# Antibody Fv variants against a Flavobacterium PepSY-like protein

The target was a putative beta-lactamase-inhibitor-like PepSY-like domain-containing protein from Flavobacterium.

Target sequence: MKNIILFALLLSGGFFCTAQSSKISVAELPQPAKIFLSKHYKNRPVASCRKKDASTAPYEVRLAQGTAIKFAENGDWREVDGDGASLPKAMLPENVAEYIQANFPRKRITSIEKSANSIEVNLNGDIALAFDAKGQLLQ

Starting Fv, numbered sequentially along each chain: VH: QVQLVQSGAEVKKPGSSVKVSCKASGYTFTKYNIHWVRQAPGQGLEWIGVIRLHRGRTAYNQKFKGRATITADKSTSTAYMELSSLRSEDTAVYYCARGSPFFSVIGIGLDVWGQGTLVTVSS VL: QIQLTQSPSSLSASVGDRVTITCSASSSIDDLYWYQQKPGKAPKAWIYKASNLYSGVPSRFSGSGSGTDYTLTISSLQPEDFATYYCQQMEDYPITFGGGTKVEIK

Computed backbone of the complex, before any changes:
């Protein structure tokens, strides 16, 4: 039985890397991530907090309510998934939030994703919008 | 003209997997979502999941999560749906369908459907 | 998840009849769609956002409704309208369909 585990490692054709996740505490998050959580999810219980190796967004927080957030190494948010819950427009740049309110007043934000050059906003109704880093709608 | 063409019918044994292809033409593949829907003989329509091709993100009906895998190859404009651990109740016609484009202010539903792929699971 | 209830499950009517099919949602929705499916064929997009006909859909078809209650109406049934009609919501995932209404011509 112990030898079966050893054979599995050899059959992978390589070595297990440290490319896995480790449980961490909220206190171990970078400061920008802690500020984000306190601003938008104050007093919301955290179900899990993990750091993944080999990821551009290694810090992963899941709230007890189901919302999942990924942060970059420096603590900047990269992804927020409501898992059925609506996300507040306040997470977005003001001009992006204003665009959504004006053009989609009855839609709710289900997830957001940020990169260096863009913000993607997913709304209910099978709608996805993309904005540049300055908050201007991409085409 | 906008078209989705699916792979041919398959007969599978219980416990095996099936991978159905859906080749898109006549539009910009990465601008639209691709949904997968199935229909058992004499039954209604059941949504399996979606791939959002802009960034390759997926969402699944919880009924199929863990068994269904939706992927795409942007270089061939082809989406795939793989269903594992097949049972006789997975016998159905499997459809791909095009969803709304990103940047759309108007939802258009599932506007273009593939012709369907019959998957039969029998001993 | 949002359940859609279609009524009736089947109907039989004469050419020229006015036919009405209903679809009720378990919660208020904004985006309701209709599909026509003939035996052995893929569904066809028929009506989007409750009331807008897709290109090529005959003007005898109309859709109406809001919130939880929606209808598809055929003002003068034709022989080619023999099909099963499905409503579908795209308000939230999982996407769900009504159980279908089979329309048969006498």

Every structure and binding outcome here came from prediction, not measurement.

Step 1. Heavy H35I/R55T was predicted to be harmless, and the starting Fv remained the working design. In CDR-H1, isoleucine gave up the hydrogen bond from heavy H35 to target D126, and the heavy S100 backbone lost its bond to the same aspartate. In CDR-H2, heavy R55 had formed a salt bridge with target E120 and a hydrogen bond with target S118, whereas threonine rested against target E113. The contacts did not explain why these losses were tolerated.

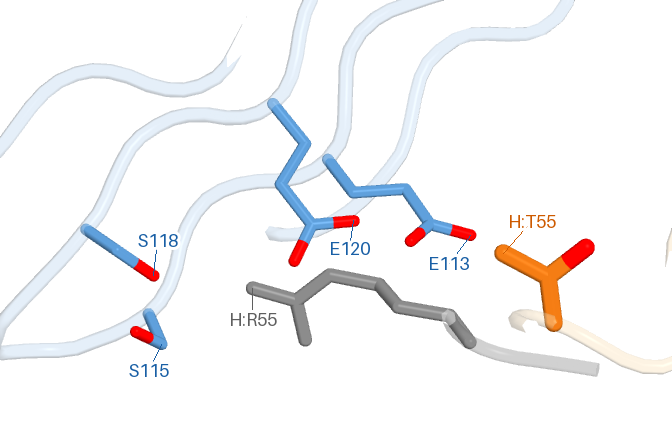
Heavy R55T near target E113, S115, S118 and E120, with the old side chain gray, the new one orange and target residues blue. Here and below, any dashes link polar atoms that lie close in one sampled model; only those that persist from model to model count as bonds in the text.

Step 2. Heavy R57H left the modelled interaction about as strong as before and was not kept. This CDR-H2 arginine had paired with target E79 and E113, while the shorter, mostly neutral histidine only grazed E113. Those salt bridges apparently added little net stability.

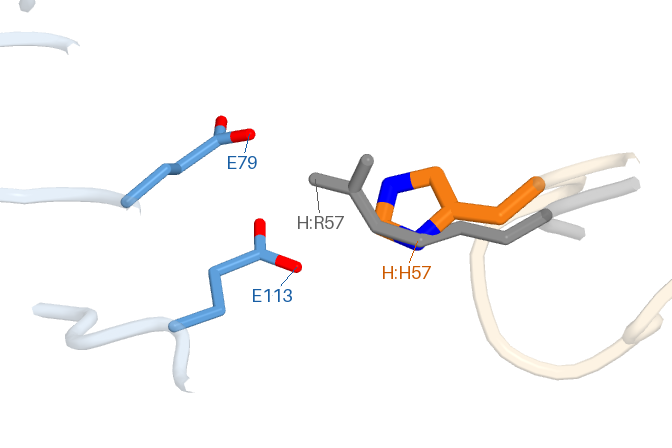
Heavy R57H beside target E79 and E113.

Step 3. Heavy F102S was expected neither to help nor to hurt, and was set aside. The CDR-H3 ring had lain against target A128, which serine scarcely reached. Neighbouring heavy F103 gained contact with target E120, possibly offsetting the loss.

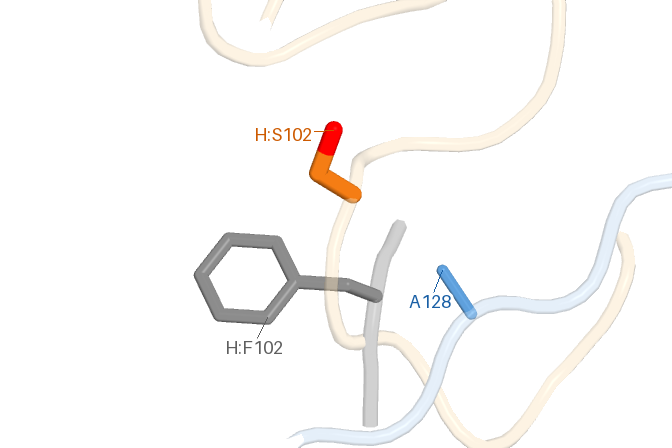
Heavy F102S next to target A128.

Step 4. Light D31R/D92R was predicted to destabilize the complex severely and was dropped. Light D31 in CDR-L1 had formed a salt bridge with target K107, as had light D92 in CDR-L3 with target R108. The variant could not be placed reliably on the target, so its contacts were unknown. Repulsion from this basic loop was a plausible cause, although neither mutation was tested alone.

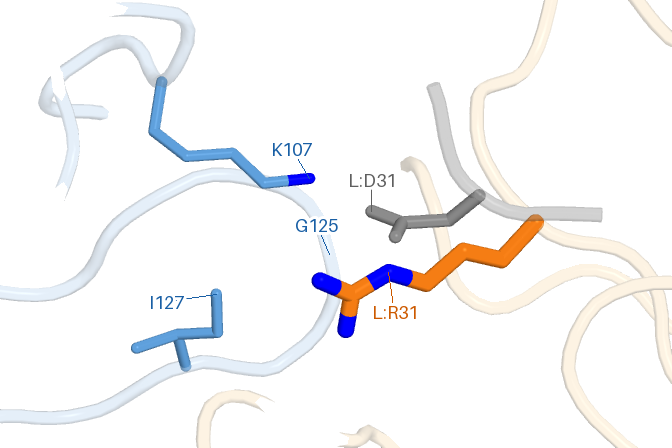
Light D31R with target K107, G125 and I127.

Step 5. Heavy S104D made no appreciable difference to predicted stability and was not retained. The CDR-H3 serine had brushed target F104 and I127, and aspartate brushed only I127. With this loop arrangement, there seemed to be little interaction to lose.

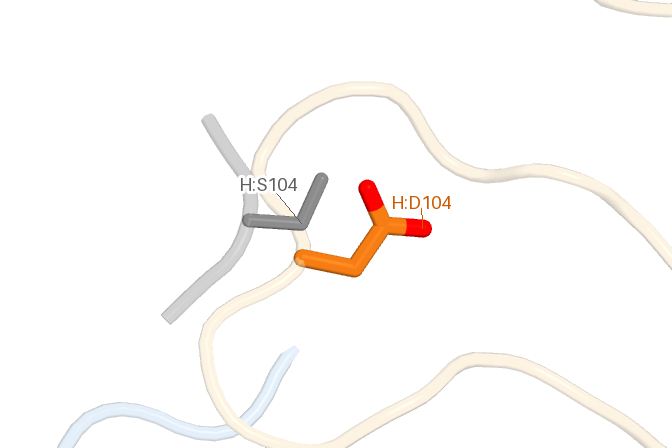
Heavy S104D, with no target residue near enough to be drawn.

Step 6. Light D31E was predicted to be harmless, and the working design kept its aspartate. The longer glutamate preserved the salt bridge to target K107, suggesting that the flexible lysine could accommodate either acid.

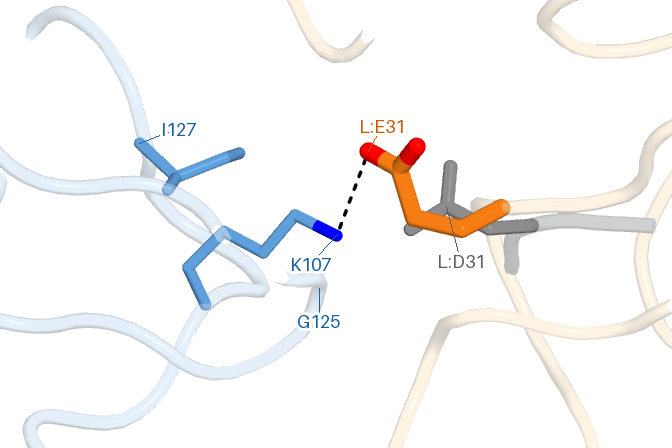
Light D31E with target K107, G125 and I127.

Step 7. With heavy H54E, the modelled interaction held steady, and the mutation was left out. Both side chains at this CDR-H2 position made only marginal contact with target E120, perhaps too little for the added negative charge to matter. Nearby heavy R52 settled against target N122 without evident benefit.

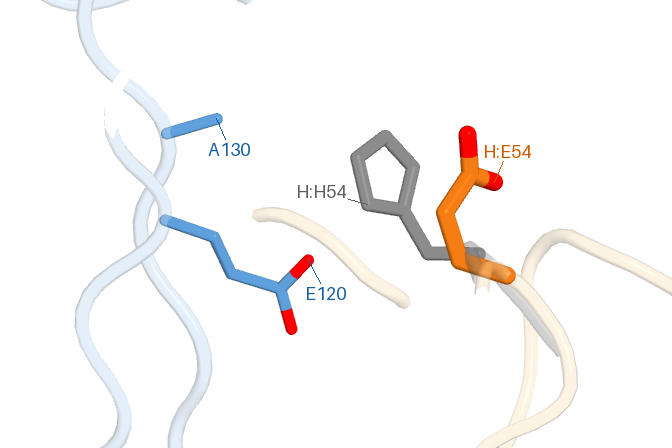
Heavy H54E near target E120 and A130.

Step 8. Light D92E was predicted to be neutral and was not adopted. Glutamate maintained the salt bridge with target R108 and added a hydrogen bond to target N124. Such a bond can merely replace one to water, which may explain why it brought no gain.

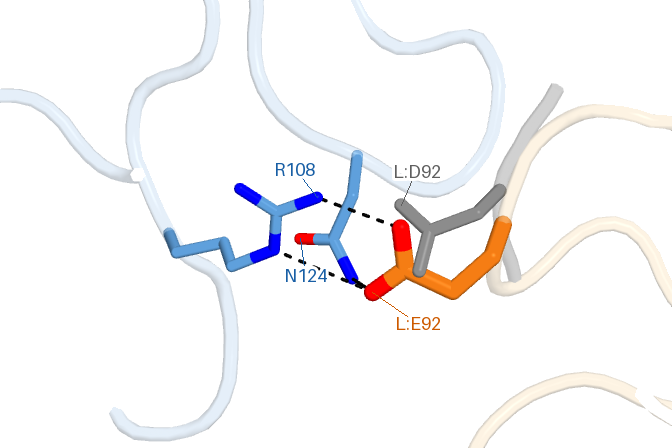
Light D92E beside target R108 and N124.

Step 9. Light I95Y was predicted to stabilize the complex and entered the working design. The CDR-L3 isoleucine had made no consistent target contact, whereas the larger tyrosine just reached target G125 and D126. Around it, light M90 stopped packing against target D126, light Y93 lost its hydrogen bond to that residue, and light E91 lost its backbone bond to target G125. Light K49 also came near the like-charged target K107. Tyrosine may have filled space beside the target loop, but the contact changes did not account for the improvement.

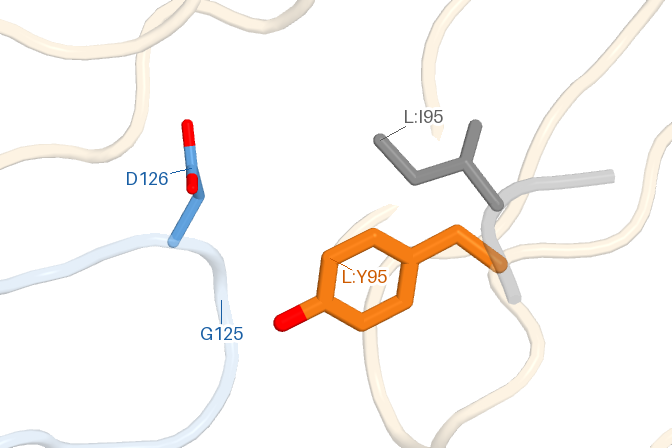
Light I95Y next to target G125 and D126.

Step 10. Heavy F103P made the modelled interaction much stronger and was carried forward with light I95Y. The CDR-H3 phenylalanine had packed against target L138 and Q139, with its backbone hydrogen-bonded to that of target A128. Proline, which has no backbone NH, retained only the Q139 contact, and heavy S104 now bonded to the target A128 backbone through both its own backbone and its hydroxyl. Proline's restricted geometry probably favored a loop shape better matched to this target strand.

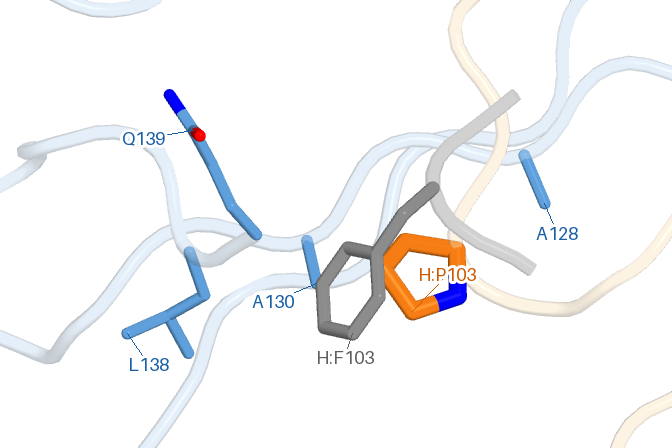
Heavy F103P among target A128, A130, L138 and Q139.

Step 11. Heavy N33Y was expected to be harmless but no help, so it was not kept. In CDR-H1, a hydrogen bond to target D126 gave way to ring packing on the same residue. Heavy S100 lost its hydrogen bonds to target D126, and the heavy S104 hydroxyl lost its bond to target A128. New links may have compensated: hydrogen bonds from heavy R52 to target N122 and from light Y95 to target D126, and a salt bridge from light E91 to target R108.

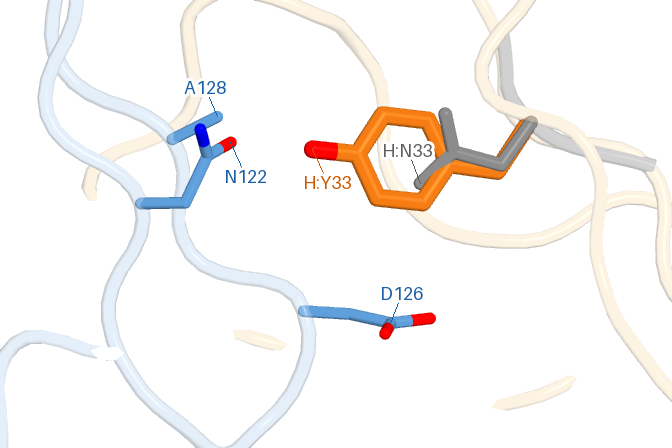
Heavy N33Y near target N122, D126 and A128.

Step 12. Heavy F102S, tried again on the current working design, was predicted to be harmful and was rejected. The ring now lay across target E120, A128 and A130, whereas serine only skimmed E120 and A128. Heavy P103 picked up contact with target A130, but the heavy S104 hydroxyl let go of target A128. The contrast with step 3 suggested that the ring had become more important once the loop sat differently.

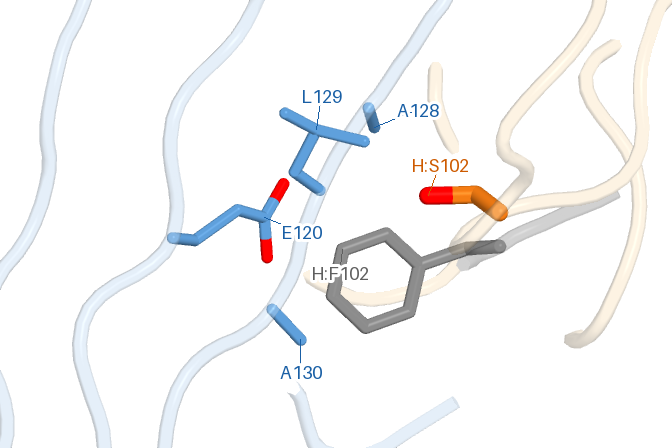
Heavy F102S with target E120, A128, L129 and A130.

Step 13. Light Y33L left predicted stability essentially unchanged and was passed over. The CDR-L1 tyrosine had only grazed target G125, and leucine made no lasting contact, consistent with a peripheral role for this position.

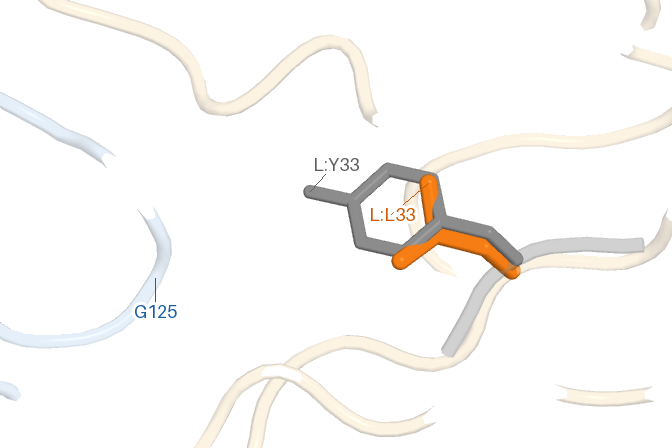
Light Y33L near target G125.

Step 14. Heavy R57K/light D92K was predicted to be helpful, and both mutations joined the working design. Heavy R57 had been forming salt bridges with target E79, D81 and E113; lysine kept only the one to E79 and sat close to the positive target K70. Light K92 gave up the aspartate's salt bridge and hardly met target R108. These contacts offered no clear reason for the gain, and neither mutation could be credited alone. The result did show that a positive residue at light 92 could be tolerated, hinting that light D31R contributed to the damage in step 4.

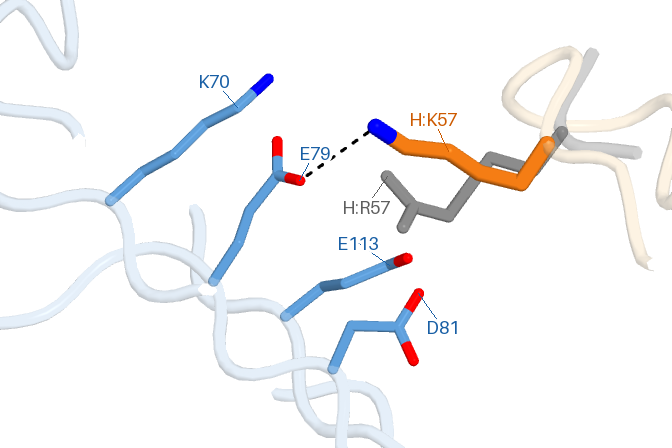
Heavy R57K among target K70, E79, D81 and E113.

Step 15. After heavy G107N, the modelled interaction was about the same, and glycine stayed. This CDR-H3 residue had lightly touched target G125 and I127, and asparagine added a hydrogen bond to the G125 backbone. Light Y95 gained hydrogen bonding and packing with target D126 while heavy S100 lost both, an apparently even exchange.

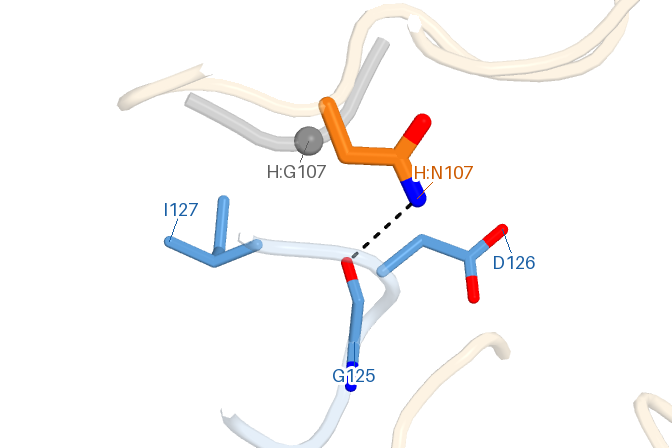
Heavy G107N beside target G125, D126 and I127.

Step 16. Heavy F102Q was expected to hurt badly and was discarded. Where phenylalanine had covered target E120, A128 and A130, glutamine packed only against A128, and the heavy S104 hydroxyl again lost its bond to that residue. Together with step 12, this suggested that polar side chains, short or long, could not replace a broad hydrophobic ring over the target's alanines in this loop arrangement.

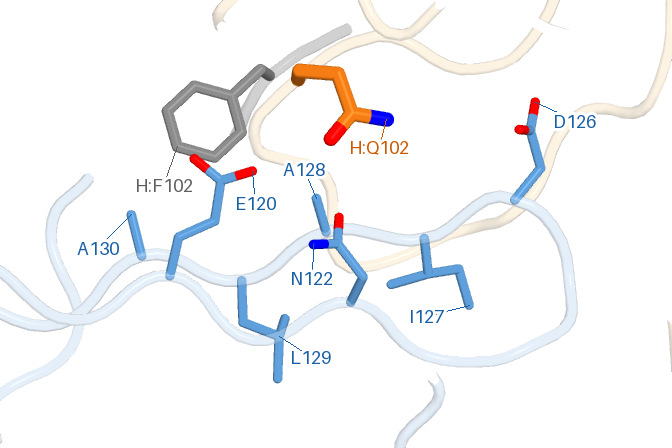
Heavy F102Q with surrounding target residues, including E120, A128 and A130.

Step 17. With heavy S104F, the modelled interaction became much weaker, so serine remained. The backbone-to-backbone bond with target A128 survived and heavy P103 gained contact with target L129, but the hydroxyl's bond to target A128 was gone. That bond had been lost without net penalty in step 11, so fitting a bulky ring so close to the strand may also have been costly. The harmless aspartate of step 5 had been tested before this position engaged the strand.

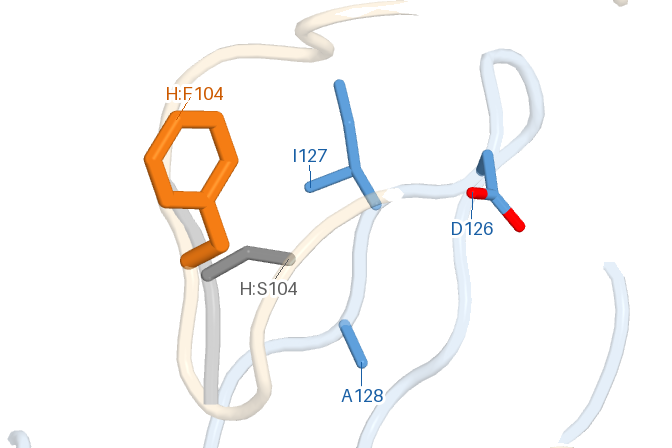
Heavy S104F next to target D126, I127 and A128.

The best design of the series was the one from step 14, carrying heavy R57K/F103P and light D92K/I95Y. Its interface was modelled with confidence, and its complex was predicted to be far more stable than that of the starting Fv.

Final sequence: VH: QVQLVQSGAEVKKPGSSVKVSCKASGYTFTKYNIHWVRQAPGQGLEWIGVIRLHRGKTAYNQKFKGRATITADKSTSTAYMELSSLRSEDTAVYYCARGSPFPSVIGIGLDVWGQGTLVTVSS VL: QIQLTQSPSSLSASVGDRVTITCSASSSIDDLYWYQQKPGKAPKAWIYKASNLYSGVPSRFSGSGSGTDYTLTISSLQPEDFATYYCQQMEKYPYTFGGGTKVEIK

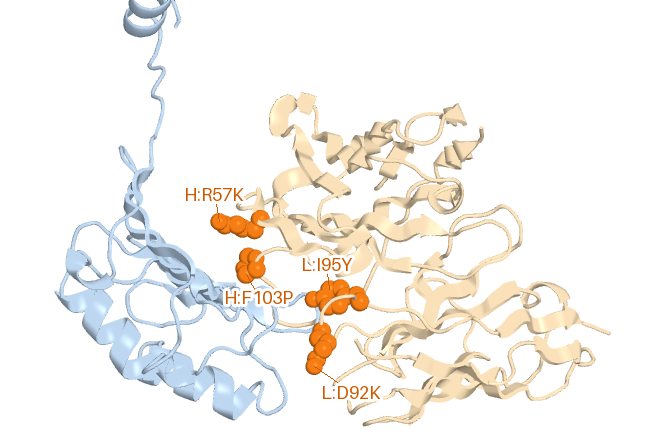
The whole final complex, with the target pale blue, the Fv pale orange and side chains that differ from the start as orange spheres.

The predictions most clearly favored a CDR-H3 fitted to the target strand around A128. That meant phenylalanine at heavy 102 to cover target E120, A128 and A130, proline at heavy 103, probably to shape the loop, and a small serine at heavy 104 to bond with the strand's backbone. With the proline present, serine or glutamine at heavy 102 and phenylalanine at heavy 104 were the substitutions to avoid.

At the target N124–D126 loop, the favored design surrounded D126 with hydrogen-bonding heavy N33, H35 and S100, while light M90 and E91 held target G125 and N124. Several of these bonds could be traded or lost at little predicted cost, and tyrosine was preferred to isoleucine at light 95.

On either side, the favored design largely matched the target's charges. Heavy R52, R55 and K57 faced the acidic patch of target E79, E113 and E120, although the salt bridges tested there appeared dispensable. Acidic light D30, D31 and E91 met target R106, K107 and R108, with either acid acceptable at light 31. Lysine at light 92 was favored in combination with heavy K57, but the predictions weighed heavily against placing arginines at both light 31 and light 92, opposite the target's basic loop.